# A greasy patch with charged ends: designing a two-helix binder for a pectinesterase inhibitor domain

Some binding sites ask for two kinds of chemistry at once. This one, on a pectinesterase inhibitor domain-containing protein, is built mostly from helices. Its middle is nonpolar, with Trp87, Val90, Ala98 and Leu101 exposed, while charged residues such as Lys13, Glu27 and Lys108 sit around it. A binder has to cover the greasy part and also give the charged groups something suitable to face.

The structures and the binding outcomes here all come from computation, not from experiments, and any of them could be wrong.

The target sequence: MRGLKPRELQAAKDCSFNMNDCVYQLERSIPELVQSGKLASRRDEFTWHVSNAQTWISAALTDQNTCLDMINNPSMDRKIKDSIRVWVFVASQVTSNALALVYQFAEKHS

The binder is a small protein that meets the target with two helices, called helix 1 and helix 2 below.

The starting binder sequence: MKKKKKKKRYRRAKKIIKKLNELNAEIDIYEIKKAIKSPNSKDNPEEEIEKIEEIAEAAKILKKIVKQLKKFIALFEEFIEEEEEEEEE

Each candidate carries a few replacements and is compared with the parent sequence, meaning the best design so far. A candidate becomes the new parent only if its predicted binding is better.

## The nonpolar middle, around Trp87

The first candidate combines N24L, I27F and A59I. In helix 1, the binder's Asn24 rests on the target's Trp87, and Ile27 touches Trp87 and Val90. In helix 2, Ala59 only just comes near the target's Leu33. How is binding affected by N24L, I27F and A59I together? Positively: the predicted binding improves, and this candidate becomes the parent sequence. Leu24 now reaches Val90 as well as Trp87, Phe27 adds Ala91, and Ile59 settles against Leu33 and Val34. The likely reason is that more nonpolar surface is covered, though the contributions can't be separated.

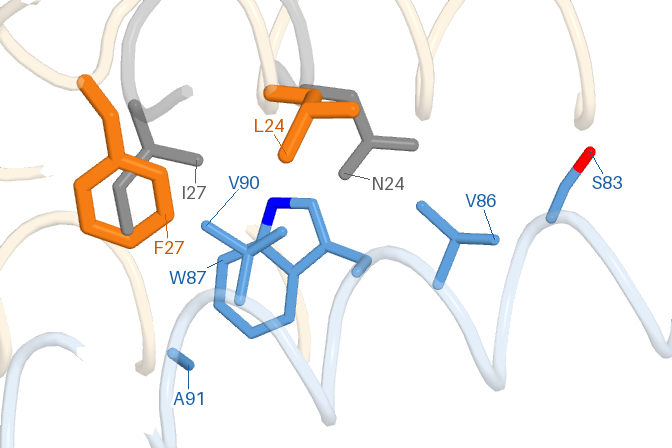
I27F and N24L beside the target's Ser83, Val86, Trp87, Val90 and Ala91, with old side chains in gray, new ones in orange and target residues in blue. Here and below, any dashes link polar atoms that lie close in one sampled model; the text goes by what most predictions agree on, which may be fewer bonds.

Next come L20T, K63Y and F76Y. The binder's Leu20 touches the target's Ser83 and Ile84, Lys63 lies against Ile30, and Phe76 meets Ala12, Cys15, Ser16 and Ile84. Could these three cost the binder some of its grip on the target? Yes, the grip is predicted to loosen, and the parent stays. The binder also sits differently in the model, which blurs any comparison. Thr20 touches Trp87, Tyr63 moves to Val23 and Glu27, and Tyr76 loses Cys15 and Ser16 while picking up Met76, Arg78 and Ile80. Putting hydroxyl groups where 20 and 76 were purely nonpolar may be part of the problem.

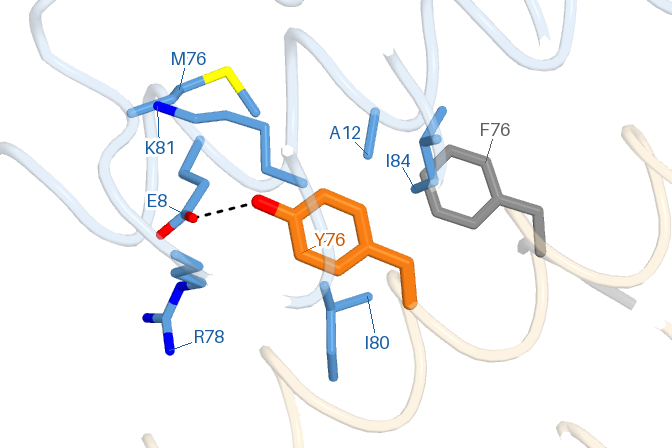
F76Y, with the old binder laid onto the new pose, near the target's Glu8, Ala12, Met76, Arg78, Ile80, Lys81 and Ile84.

The third candidate has P39Y in the loop between the helices and F72I in helix 2. Pro39 has little to do with the target beyond passing near Gln104, whereas Phe72 touches Met19, Ile84, Trp87 and Val88. So if I introduce P39Y and F72I, does binding go down? Yes, the prediction drops, and the parent is unchanged. Tyr39 does gain something: it touches the target's Gln104 and Phe105, and its side chain hydrogen-bonds to the backbone of Phe105. Ile72, however, is left only loosely near Ile80 and Ile84, in a different pose. Losing the large aromatic side chain at 72 may outweigh the gain in the loop.

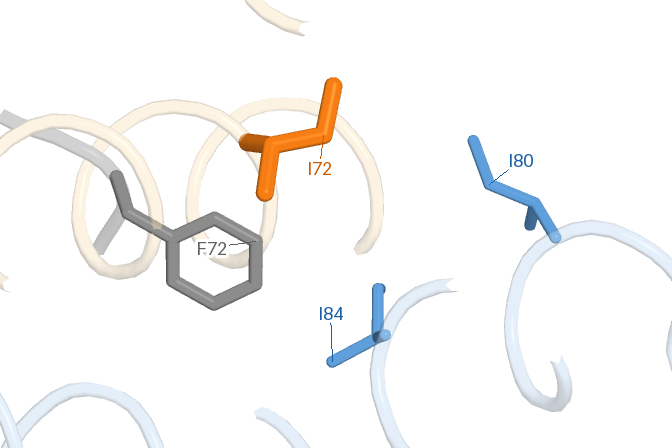
F72I, with the old binder laid onto the new pose, near the target's Ile80 and Ile84.

## From Cys15 and Ser16 to the first helix

Now helix 2 takes K51A and F76L. Lys51's side chain hydrogen-bonds to the backbone of the target's Ala40 and touches Phe105 and His109. Phe76 covers Ala12, Cys15, Ser16 and Ile84. How is binding affected by K51A and F76L? Positively, according to the prediction, and this candidate becomes the new parent sequence. Ala51 touches Phe105 and Lys108, and Leu76 keeps Cys15 and Ser16. In helix 1, Ile16 and Leu20 now reach Trp87, although Arg9 and Ala13 lose contacts. One plausible benefit is removing a positive charge from the neighborhood of the target's Lys108, but the pair was only tried together.

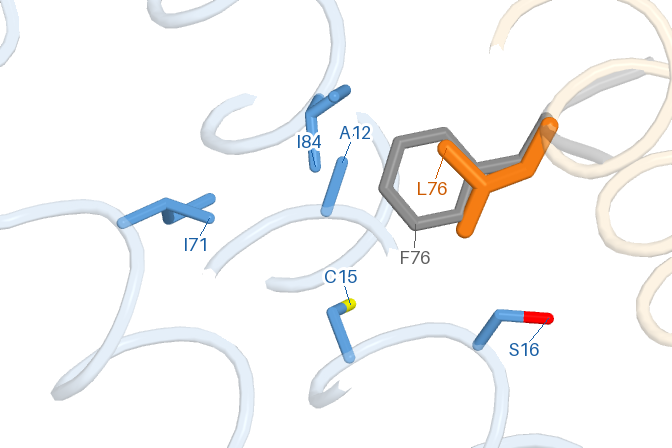
F76L near the target's Ala12, Cys15, Ser16, Ile71 and Ile84.

I17L and E86D are both conservative. The binder's Ile17 touches the target's Val86 and Trp87, while Glu86, near the end of helix 2, has no lasting contact. Could I17L and E86D cost the binder some of its grip? No, the predicted grip stays about as before, and the parent is kept. Leu17 holds both of its contacts and adds Val90, while Asp86 still touches nothing steadily. Since one swap stays nonpolar and the other stays negative, little change is unsurprising.

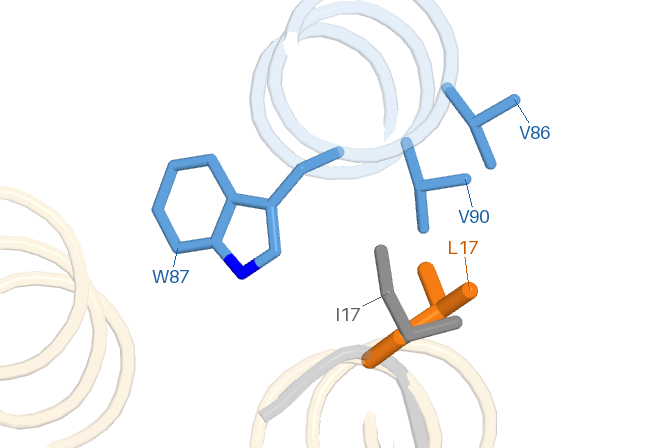
I17L near the target's Val86, Trp87 and Val90.

The next candidate carries L23N, I73N and E87V. In the parent, Leu23 touches the target's Val94, Ile73 touches Met19 and Asn20, and Glu87 hovers near Pro6 and Leu9. So if I introduce all three, does binding go down? Yes, it is predicted to drop, and the parent stays. Asn23 hydrogen-bonds to Trp87, and Asn73 hydrogen-bonds to Asn20 and to the backbone of Met19, while Val87 finds no steady contact. Leu20 also loses Trp87 and Val90. The new hydrogen bonds may not repay the cost of placing polar amides on a nonpolar surface.

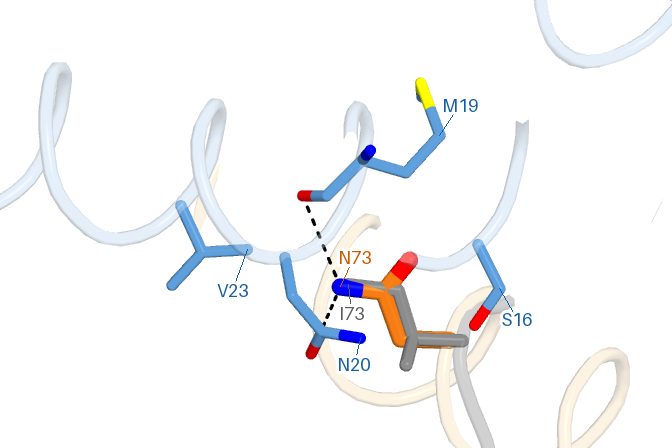
I73N near the target's Ser16, Met19, Asn20 and Val23.

L20I, I55N and I61L are spread over both helices. Leu20 touches the target's Trp87, Val90 and Ala91, Ile55 touches Leu33 and Phe105, and Ile61 touches Ala98. How is binding affected by this set? It isn't, really: the prediction is about level, so the parent stays. Ile20 now touches only Ser83. Asn55 keeps Phe105, and its side chain hydrogen-bonds to the backbone of Leu33. Leu61 holds Ala98 and adds Asn97. Elsewhere, Ile16 loses Trp87 while Asn21 gains a hydrogen bond to Ser83. Gains and losses may simply offset each other.

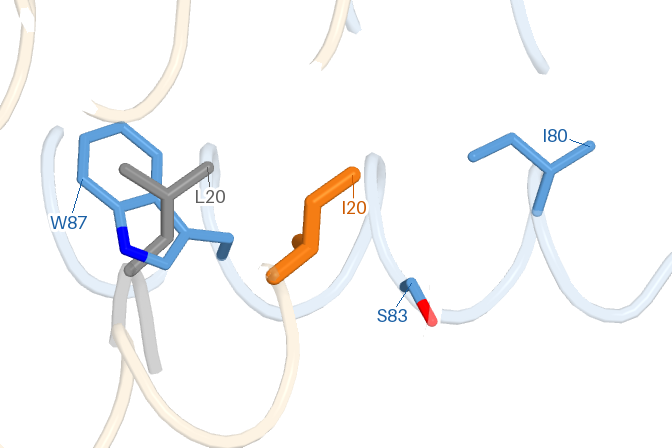
L20I, with the old binder laid onto the new pose, near the target's Ile80, Ser83 and Trp87.

## The charged surroundings: Lys108, Glu27 and Leu4

Three charged positions in helix 2 change next, through E47L, K70R and E83A. Glu47 touches the target's Lys108. Lys70 forms a salt bridge with Glu27 and touches Val23. Glu83 hydrogen-bonds through its side chain to the backbone of Leu4. Could E47L, K70R and E83A cost the binder some of its grip? Yes, the predicted grip loosens, and the parent remains. Leu47 is only loosely near His109, and Ala83 loses the hydrogen bond. Arg70 keeps the salt bridge but not Val23. The pose shifts too. A likely contributor is the loss of two acidic side chains that had suitable partners.

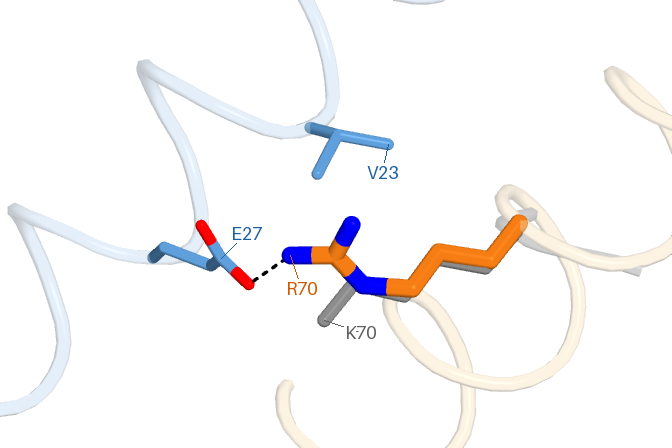
K70R near the target's Val23 and Glu27.

Y30L, E50I and A51T fall at the other end of the interface. The binder's Tyr30 touches the target's Leu101, Glu50 forms a salt bridge with Lys108, and Ala51 touches Phe105 and Lys108. So if I introduce Y30L, E50I and A51T, does binding go down? Yes, the prediction drops, and the parent is retained. Leu30 has no steady contact, Ile50 is barely near Lys108, and Thr51 touches His109 instead. Glu54 also loses its hydrogen bond to the backbone of Phe105. Isoleucine cannot pair with a lysine's charge, which probably hurts here.

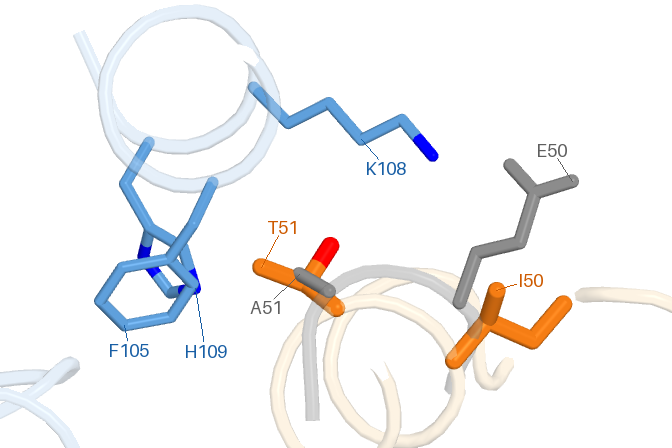
A51T and E50I near the target's Phe105, Lys108 and His109.

With I59R and E87A, a nonpolar residue becomes charged and a charged one becomes small. Ile59 touches the target's Leu33 and Val34, and Glu87 passes near Pro6 and Leu9. How is binding affected by I59R and E87A? Hardly at all in the prediction, so the parent stays. Arg59 still touches both Leu33 and Val34, Ala87 has no steady contact, and Ile61 gains Val94. Arginine has a long carbon chain before its charge, which may be why it can stand in for isoleucine here.

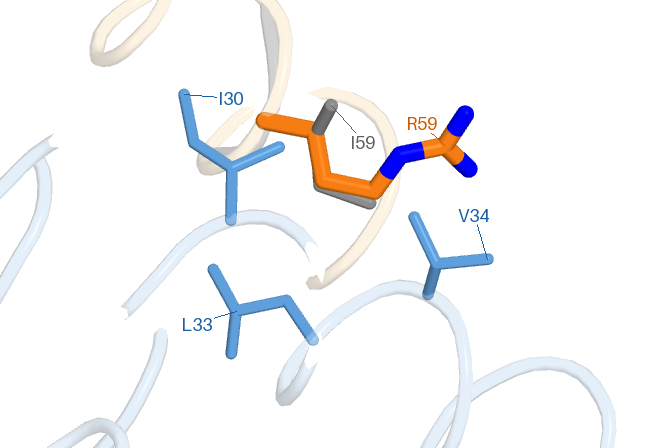
I59R near the target's Ile30, Leu33 and Val34.

K34R and E57W come next. The binder's Lys34 hydrogen-bonds to the target's Gln104 while sitting close to the like-charged Lys108, and Glu57 touches Leu101. Could K34R and E57W cost the binder some of its grip? Yes, it is expected to hold less well, and the parent is kept. Arg34 makes no steady contact. Trp57 still touches Leu101, but Tyr30 no longer does, and Glu50 loses Lys108. Tryptophan's bulk may be crowding its neighbors, though K34R could share the blame.

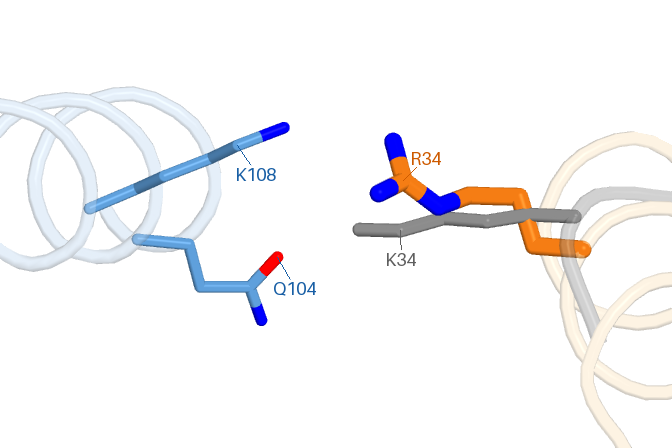
K34R near the target's Gln104 and Lys108.

## Along the second helix, from Phe105 to Met19

E54V, I55E and F72Y follow. Glu54 forms a salt bridge with the target's Lys108, touches Gln104, and hydrogen-bonds through its side chain to the backbone of Phe105. Ile55 touches Leu33 and Phe105, and Phe72 touches Ile84, Trp87 and Val88. So if I introduce these three, does binding go down? Yes, it is predicted to fall, leaving the parent in place. Val54 touches Leu101 and Phe105. Glu55 keeps its neighbors and hydrogen-bonds to the backbone of Gly37, while Tyr72 trades Ile84 for Met19. The lost salt bridge at 54 is a reasonable suspect.

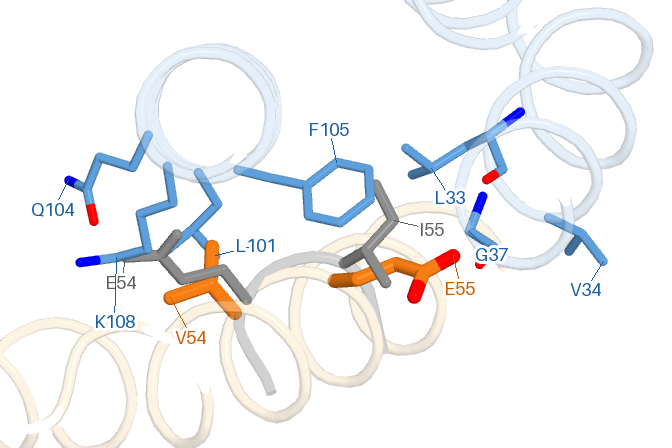
E54V and I55E near the target's Leu33, Val34, Gly37, Leu101, Gln104, Phe105 and Lys108.

I55L, F72P and E84P also fall in helix 2. Ile55 and Phe72 have the contacts just described, and Glu84 forms a salt bridge with the target's Lys13. How is binding affected by I55L, F72P and E84P? Negatively, the model predicts, so the parent stays. Leu55 touches Leu33, Ala98 and Leu101, but Pro72 keeps only Ile84, and Pro84 merely comes near Lys5. The pose is different as well. Proline disrupts helices, so two of them in helix 2 are the probable trouble.

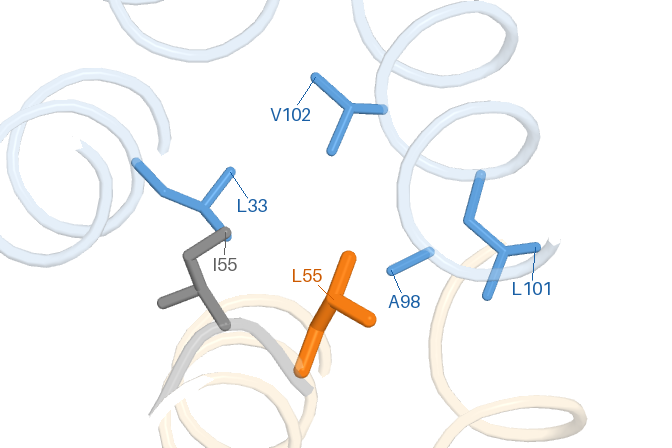
I55L, with the old binder laid onto the new pose, near the target's Leu33, Ala98, Leu101 and Val102.

Then come A51M, Q68Y and I73V. Ala51 touches the target's Phe105 and Lys108, Gln68 only approaches Trp87, and Ile73 touches Met19 and Asn20. Could A51M, Q68Y and I73V cost the binder some of its grip? Yes, the computed grip weakens, and the parent holds. Met51 touches Phe105 and His109, Tyr68 rests on Trp87, and Val73 keeps only Met19. In helix 1, Leu20 loses Trp87 and Val90, while Leu23 and Leu24 gain Trp87. These contacts don't clearly explain the result, though added bulk at 51 and 68 may disturb the fit.

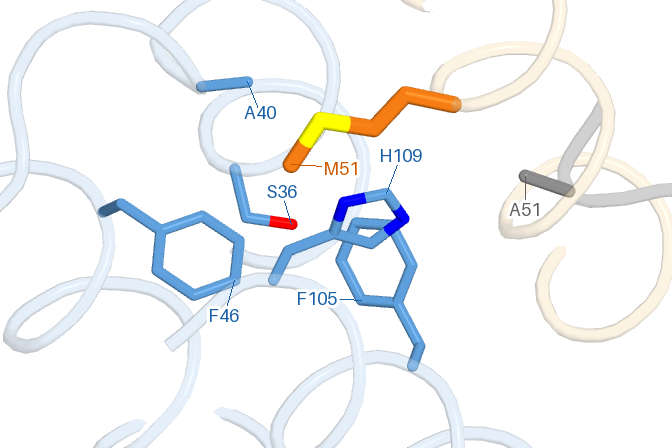
A51M, with the old binder laid onto the new pose, near the target's Ser36, Ala40, Phe46, Phe105 and His109.

I17L returns, now with E31A and I61A. Ile17 touches the target's Val86 and Trp87, Glu31 is only loosely near Leu101 and Gln104, and Ile61 touches Ala98. So if I introduce I17L, E31A and I61A, does binding go down? Yes, the prediction drops, and the parent stays. Leu17 again adds Val90, but neither Ala31 nor Ala61 makes a steady contact. I17L made little difference alongside E86D, so suspicion falls more on the other two. Alanine at 61 is probably too small to fill isoleucine's place.

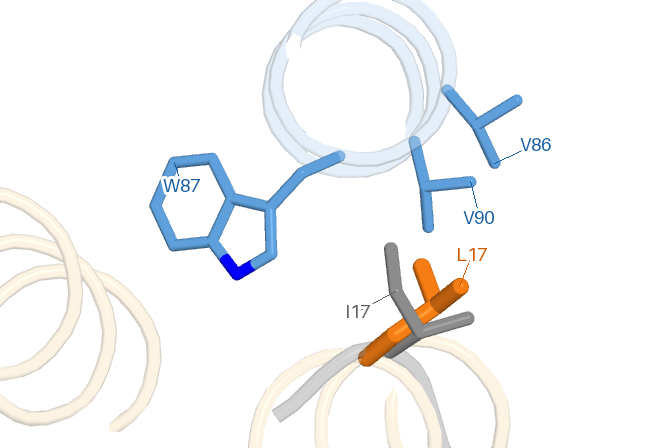
I17L, from the candidate with E31A and I61A, near the target's Val86, Trp87 and Val90.

E31R, A51D and E87D all alter charge or its reach. Glu31 and Glu87 have only loose contacts with the target, while Ala51 touches Phe105 and Lys108. How is binding affected by E31R, A51D and E87D? It isn't, really; the prediction stays about level, and so does the parent. Asp51 forms a salt bridge with Lys108 and touches His109, but Arg31 and Asp87 find nothing steady. Glu47 and Glu50 lose Lys108, so the new salt bridge may simply replace older contacts.

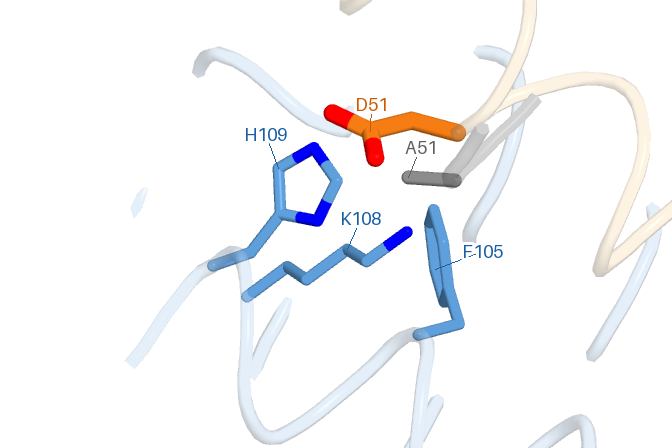
A51D near the target's Phe105, Lys108 and His109.

The last candidate carries L20K, F27S and I73V. Leu20 touches the target's Trp87, Val90 and Ala91, Phe27 touches Asn97 and Leu101, and Ile73 touches Met19 and Asn20. Could L20K, F27S and I73V cost the binder some of its grip? Yes, the grip is predicted to loosen, and the parent stands. Lys20 only approaches Trp87, Ser27 touches nothing steadily, and Val73 keeps just Met19. A charge at 20 and a small polar group at 27 both suit a nonpolar surface poorly.

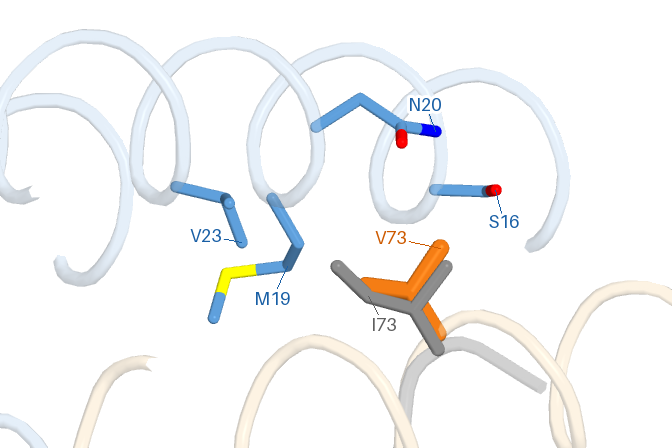
I73V near the target's Ser16, Met19, Asn20 and Val23.

## The whole interface, and what it asks for

The best design overall is the parent that emerged with K51A and F76L, which also carries N24L, I27F and A59I. It is predicted to bind better than the starting binder.

The final binder sequence: MKKKKKKKRYRRAKKIIKKLNELLAEFDIYEIKKAIKSPNSKDNPEEEIEAIEEIAEAIKILKKIVKQLKKFIALLEEFIEEEEEEEEE

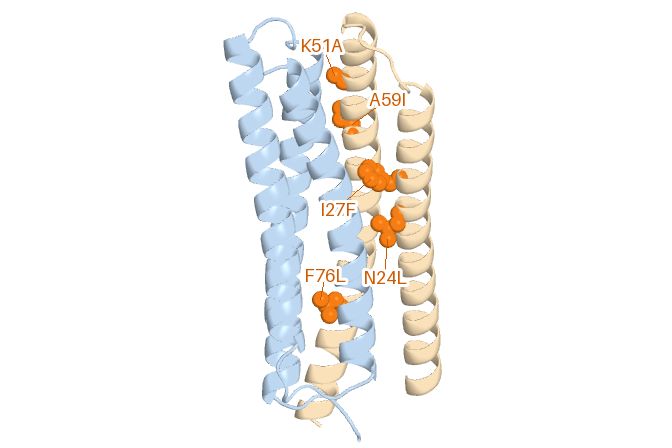
The whole final complex, with the target in pale blue, the binder in pale orange, and the side chains that differ from the start as orange spheres.

The predictions favor a nonpolar face on helix 1, with Leu20, Leu23, Leu24 and Phe27 covering the target from Trp87 to Leu101. Polar or charged replacements at 20, 23 and 27 appear only in weaker candidates, though never alone. Position 17 accepts isoleucine or leucine.

On helix 2, Phe72 looks worth keeping: isoleucine, tyrosine and proline there all came with weaker predictions, each in mixed company. Ile73, near Met19, shows a similar pattern with asparagine and valine. Position 76 seems to suit leucine, and position 61 wants more than alanine. Position 59 is more forgiving, since arginine does about as well as isoleucine. Position 51 favors a small residue, with alanine or aspartate faring better than threonine or methionine.

Around the edges, charge should be matched. Glu50 and Glu54 suit the target's Lys108, Glu84 suits Lys13, and Lys70 suits Glu27, while Glu83 reaches the backbone of Leu4. What the predictions advise against is polar groups on the nonpolar middle, proline within helix 2, and giving up those acidic partners. Most of these lessons come from replacements made together, so they are best treated as leads to test one at a time.